# A nanobody against a bacterial DUF4258 protein, mutation by mutation

A helical phenylalanine, set among aliphatic and charged side chains near a short strand, is the most distinctive residue of the site considered here. It belongs to a bacterial DUF4258 domain-containing protein, the target of a nanobody (VHH). All structures and binding outcomes were computed, and none was measured.

Target sequence: MDEYEFKIHSFDLLEERKIPKEWIFNTLNLPDKIEYNDDNTVHYIKTILEFGNRYLRVVVNPATKPKKIITFFFDRRIKEI

Starting nanobody: QVQLVESGGGLVQAGGSLRLSCAASGYTSSIIVMGWFRQAPGKEREGVAAMDTGSGRPLYADSVKGRFTISRDKGKNTVYLQMDSLKPEDTATYYCAAIYDDGGGYYSVQWGQGTQVTVSS

The two are predicted to dock like this:
Amino acid sequence: MDEYEFKIHSFDLLEERKIPKEWIFNTLNLPDKIEYNDDNTVHYIKTILEFGNRYLRVVVNPATKPKKIITFFFDRRIKEI
Amino acid sequence: QVQLVESGGGLVQAGGSLRLSCAASGYTSSIIVMGWFRQAPGKEREGVAAMDTGSGRPLYADSVKGRFTISRDKGKNTVYLQMDSLKPEDTATYYCAAIYDDGGGYYSVQWGQGTQVTVSS
Repeated sequence: MDEYEFKIHSFDLLEERKIPKEWIFNTLNLPDKIEYNDDNTVHYIKTILEFGNRYLRVVVNPATKPKKIITFFFDRRIKEI
Repeated sequence: QVQLVESGGGLVQAGGSLRLSCAASGYTSSIIVMGWFRQAPGKEREGVAAMDTGSGRPLYADSVKGRFTISRDKGKNTVYLQMDSLKPEDTATYYCAAIYDDGGGYYSVQWGQGTQVTVSS
């Protein structure tokens, strides 16, 4: 995680969601899909095979060094990648 | 295990200053972020400031930018919140929090017990 930094809201996200750090790292480092949004965020998406093939979305602000993790969640809107 | 103890709270007049301390103990090498939160009665807990323990880079809520400063002891596991130009609206219980690597594959959060800050007009 040296390239990435948590923000203040990450405390609540981590406490509520209990997402393994390996899934976050794998999504950032080996995504299945990357989306470059108009709001200047980058979304990394990975299918988590060990969690029922659910899609983990990690949203990043790339404008800083290290890059800032804004949020992460399982995106139920995704039907296929 | 990580444990956090806050100190430095108290009663202060508006416009005054306080310095909060948060001492971490236990497996402190696992801590990756330390931060400050506050909660006023009847309100949701809100983030105030945070610091990455590797880079030392601070982050602030908009409501405290320019008035509050997060810092740390070099080589120690204590973070500080310098609170200047205090307003009655800053009255709250202030909590220290840490994100740490729990050794079981997760980032987890540890909370302190809180310290009261009361700002009178």

Residues are numbered sequentially along each chain, without an antibody numbering scheme. Every mutation was in the nanobody, and each variant was compared with the working design, the best obtained up to that point. The starting nanobody could not be placed reliably on the target.

## 1. L59E

L59E, in CDR2, produced a large predicted gain and became the working design. The nanobody now took a defined position, with E59 lying against target K7 and I8 and hydrogen bonding to the I8 backbone. A carboxylate can accept a bond from a backbone NH and complement a nearby lysine, whereas leucine can do neither, which may explain the difference.

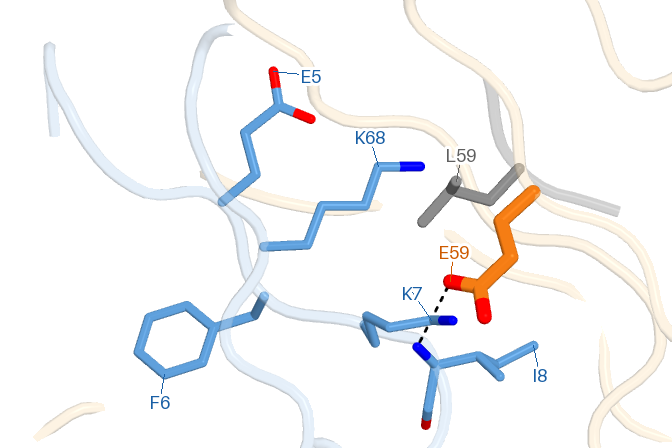
L59E near target F6, K7 and I8, with the old side chain in gray, the new one in orange and target residues in blue. Only one of the repeated predictions is pictured each time, with dashes for its possible hydrogen bonds; some don't hold up in repeat predictions, and the text doesn't count them.

## 2. D101W

Predicted affinity decreased sharply with D101W in CDR3, and the mutation was discarded. D101 had rested against target K21 and formed a salt bridge with it, while the tryptophan variant had no reliable binding mode. Loss of the charge pair, the bulk of the indole or both could have been responsible.

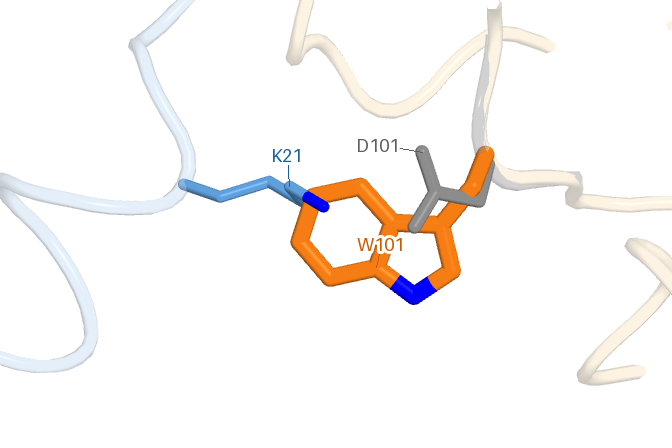
D101W laid onto the earlier design's pose, beside target K21.

## 3. E59Q

E59Q lowered predicted affinity, so glutamate was retained. Q59 still contacted target K7 and hydrogen bonded to the I8 backbone. It added a bond to the F6 backbone but no longer packed against I8, and nanobody I99 gained contact with target F6. Since glutamine and glutamate are similar in shape, the negative charge beside K7 probably mattered more than an extra hydrogen bond.

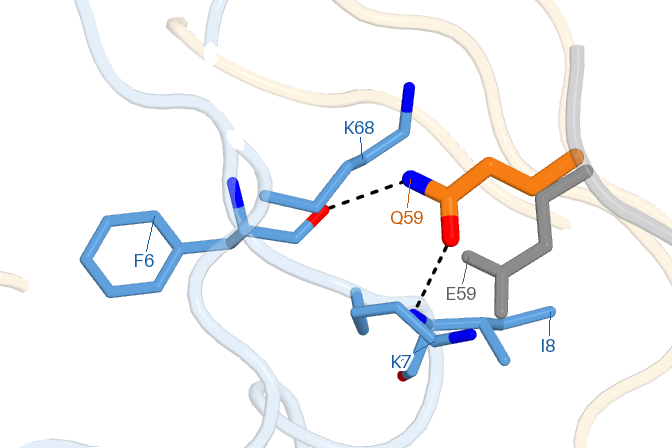
E59Q with target F6, K7, I8 and K68.

## 4. A97S

The predicted effect of A97S, at the base of CDR3, was strongly negative, and alanine was kept. Its methyl group had sat against target F11, and with serine the complex could not be modelled convincingly. A hydroxyl next to an aromatic ring may have been buried without a hydrogen-bonding partner.

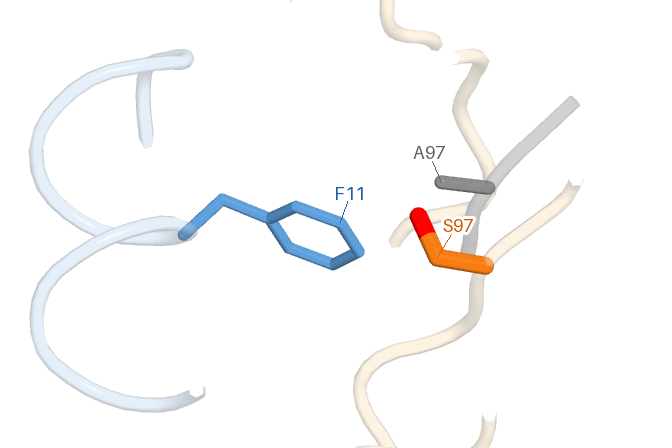
A97S beside target F11.

## 5. G35D

G35D, in CDR1, was predicted to impair binding severely and was not adopted. G35 had only grazed target F11, yet the aspartate variant lacked a well-defined position on the target. The glycine probably left room for the ring, and aspartate would have put both bulk and charge into that nonpolar space.

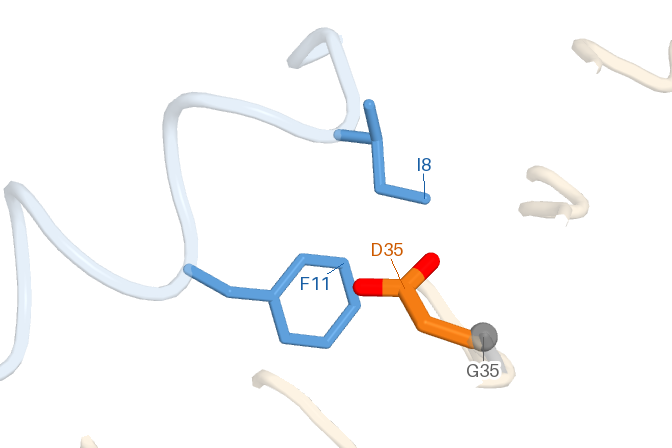
G35D laid onto the earlier design's pose, near target I8 and F11.

## 6. Y107L

Predicted affinity increased with Y107L in CDR3, and the mutation joined L59E in the working design. Y107 had contacted target F6, L14, K21 and F25. Leucine kept all but F25 and added a hydrogen bond between its own backbone and that of target I19. The smaller hydrophobic side chain may have let the loop settle closer. Elsewhere, nanobody V109 reached target L14, and nanobody R57 exchanged a hydrogen bond to the target K65 backbone for contact with P66.

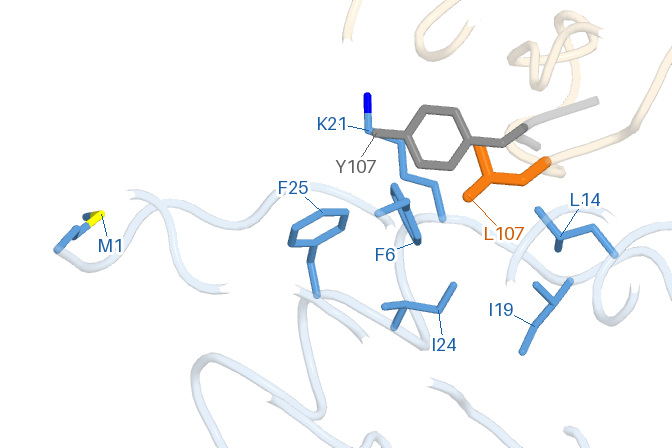
Y107L among target F6, L14, I19, K21 and F25.

## 7. A97Y

A97Y caused a large predicted loss and was rejected. The contact between A97 and target F11 gave way to a model with no dependable placement of the nanobody. Tyrosine was probably too large for the space. Together with the serine result, this suggested that the position suited a side chain that was both small and nonpolar.

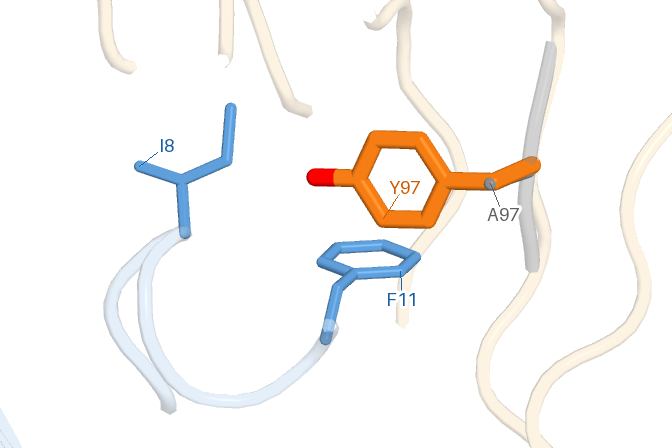
A97Y laid onto the earlier design's pose, near target I8 and F11.

## 8. P58A

P58A, in CDR2, left predicted affinity essentially unchanged, and the proline stayed. Neither residue made a persistent contact with the target. The rigidity of proline seemed dispensable here, even directly beside E59.

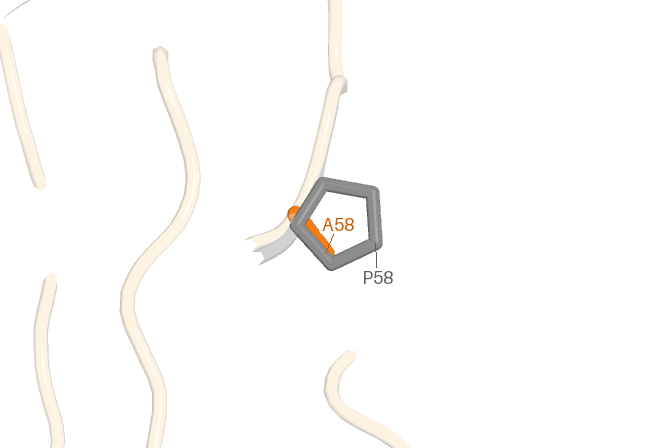
P58A, with no target residue close enough to be drawn.

## 9. L107K

With L107K, predicted affinity was much lower, so leucine was kept. L107 had nestled against target F6, L14 and K21 and bonded to I19 through its backbone, but the lysine variant could not be positioned with confidence. Both tyrosine and leucine had offered this patch an uncharged, largely hydrophobic surface. Lysine probably brought a positive charge too near the nonpolar residues and K21.

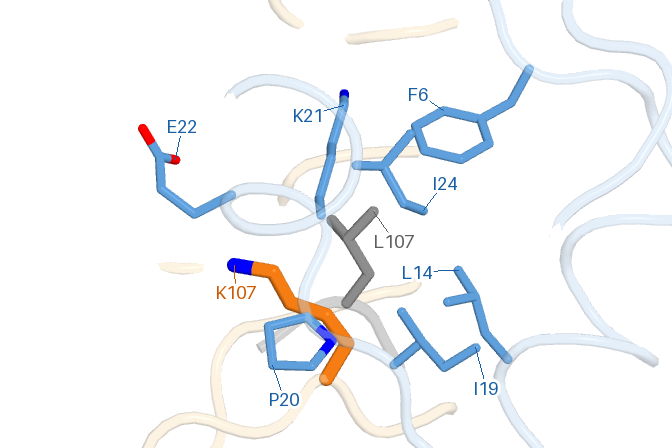
L107K among target F6, L14, I19 and K21.

## 10. R57E

The charge reversal R57E, in CDR2, had no appreciable predicted effect and was not carried forward. R57 had formed a salt bridge with target E5 and leaned on P66, whereas E57 only brushed E5 and K68. The salt bridge apparently contributed little on balance, perhaps because this edge of the site presented both charges.

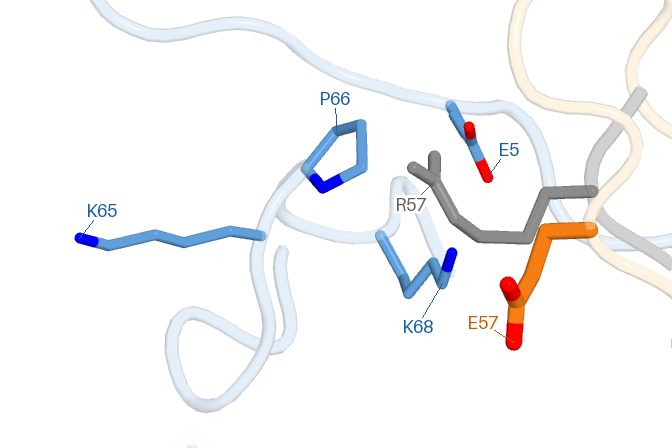
R57E near target E5, P66 and K68.

## 11. D52L

A large predicted loss followed D52L in CDR2, and aspartate was retained. D52 had lain against target E5 despite their like charges, yet replacing it left no credible model of the complex. These contacts did not explain the result. Aspartate may have supported the shape of the loop, or leucine may have fitted poorly in polar surroundings.

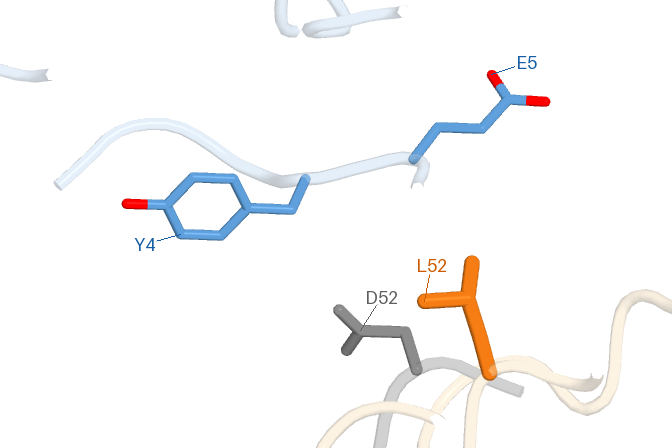
D52L beside target Y4 and E5.

## 12. V33A

V33A, in CDR1, was predicted to impair binding and was set aside. Valine had packed against target F11, which alanine scarcely reached. Nanobody A50 gained contact with F11, I99 shifted from target S10 to F6, and R57 moved from target P66 to the K65 backbone. The backbone bond between nanobody L107 and target I19 also disappeared. Removing hydrophobic bulk beside F11 seemed to unsettle the wider interface.

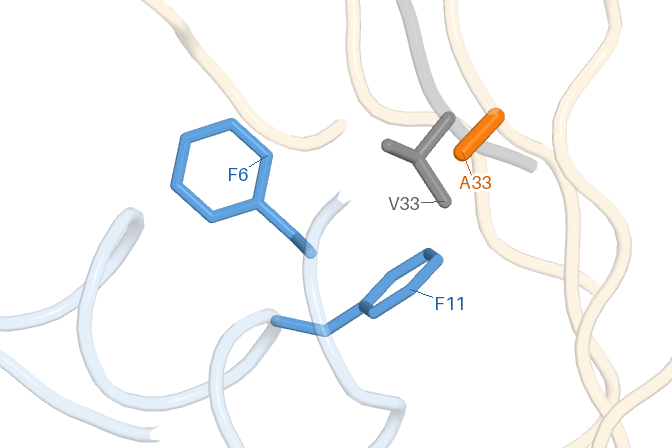
V33A near target F6 and F11.

## 13. S55N

The predicted effect of S55N in CDR2 was negative, and serine remained. S55 had hydrogen bonded to target E5, while N55 made only glancing contact with E5 and P66. Nanobody D52 also lost its packing against E5. The short hydroxyl side chain was probably better placed to meet the carboxylate than the longer amide.

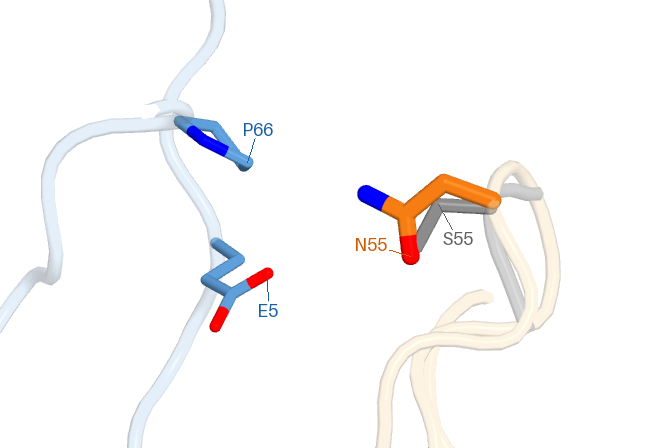
S55N beside target E5 and P66.

## 14. Y106F

Predicted affinity was about the same after Y106F in CDR3, so the working design kept tyrosine. Both rings lay against the target loop residues K18, I19 and P20. The aromatic ring therefore appeared to provide the contact, with little help from the hydroxyl.

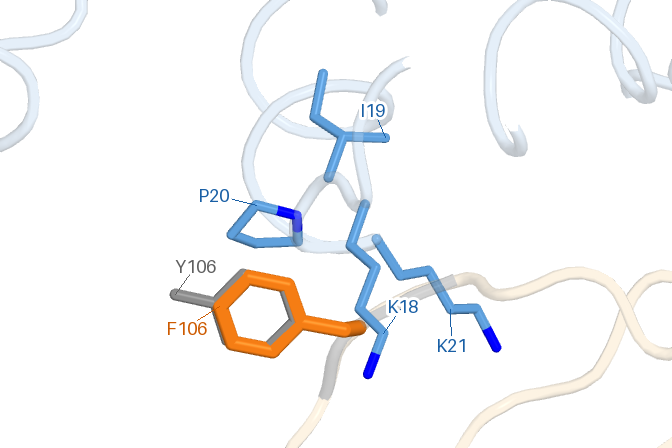
Y106F against target K18, I19 and P20.

## 15. I32F

I32F, in CDR1, decreased predicted affinity and was dropped. I32 had fitted against target F6, but the larger F32 only skimmed F6 and K21. Nanobody R57 left target P66 for E5 and the K65 backbone, and nanobody D101 gained packing against target K21. These additions did not compensate, possibly because a flat ring matched the space beside F6 less well than a branched chain.

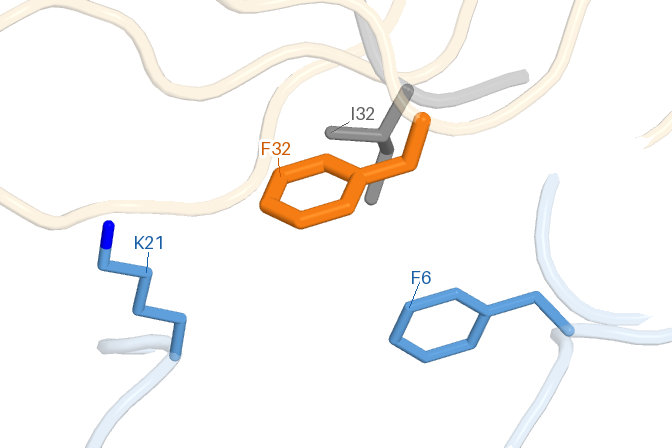
I32F near target F6 and K21.

## 16. A98I

Predicted affinity was higher with A98I in CDR3, and the mutation was adopted. Like alanine, isoleucine made only marginal contact with target F11, so direct packing did not explain the result. Elsewhere, nanobody D52 gained a hydrogen bond to the target F6 backbone and lost its close charge opposition with E5. Nanobody S55 replaced R57 against target P66, and V109 reached target E15. Isoleucine may have acted indirectly by bracing the base of CDR3.

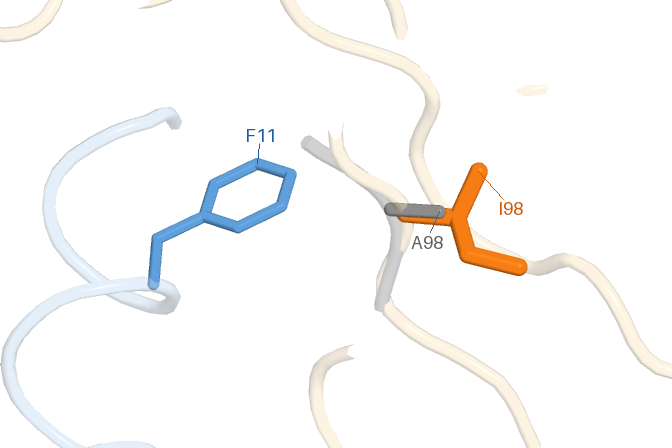
A98I near target F11.

## The resulting design

The best design combined L59E, Y107L and A98I. Its predicted affinity was far higher than that of the starting nanobody, and its interface was modelled with confidence.

Final nanobody: QVQLVESGGGLVQAGGSLRLSCAASGYTSSIIVMGWFRQAPGKEREGVAAMDTGSGRPEYADSVKGRFTISRDKGKNTVYLQMDSLKPEDTATYYCAIIYDDGGGYLSVQWGQGTQVTVSS

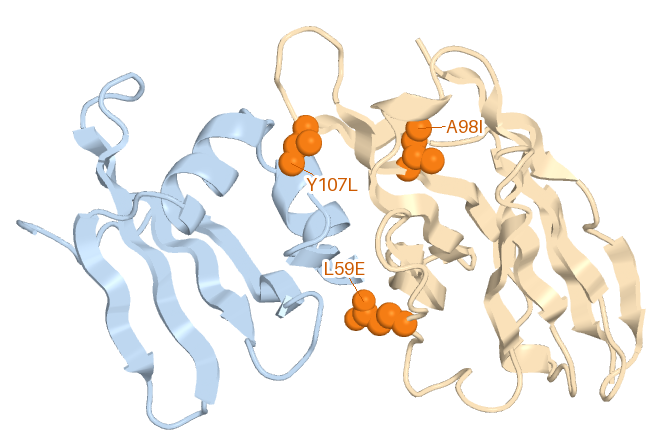
The final complex, with the target in pale blue, the nanobody in pale orange and side chains differing from the start as orange spheres.

## What the predictions favored at this site

The predictions favored a close-fitting hydrophobic core around target F6, I8, F11 and L14. In the final model, nanobody V33, F37, A97, I99 and V109 surrounded F11, while I32 and L107 covered F6. Size mattered: the preferred residues were glycine at 35, alanine at 97, branched aliphatic side chains at 32, 33 and 107, and isoleucine just behind the contact surface at 98.

Polar contacts bordered this core. Glutamate was favored at nanobody position 59, where it bonded to the target I8 backbone and, in the final model, formed a salt bridge with K7. The short polar residues D52 and S55 suited the strand at target E5 and F6. On the opposite side, either aromatic ring tested at nanobody position 106 served against target K18 to P20. Aspartate was preferred to tryptophan at 101, although its K21 contact was absent from the final model. Positions 57 and 58 tolerated the substitutions tried.

The predictions argued against polar or oversized groups beside target F11, a positive charge at nanobody position 107, and leucine in place of the acidic residues at 52 and 59.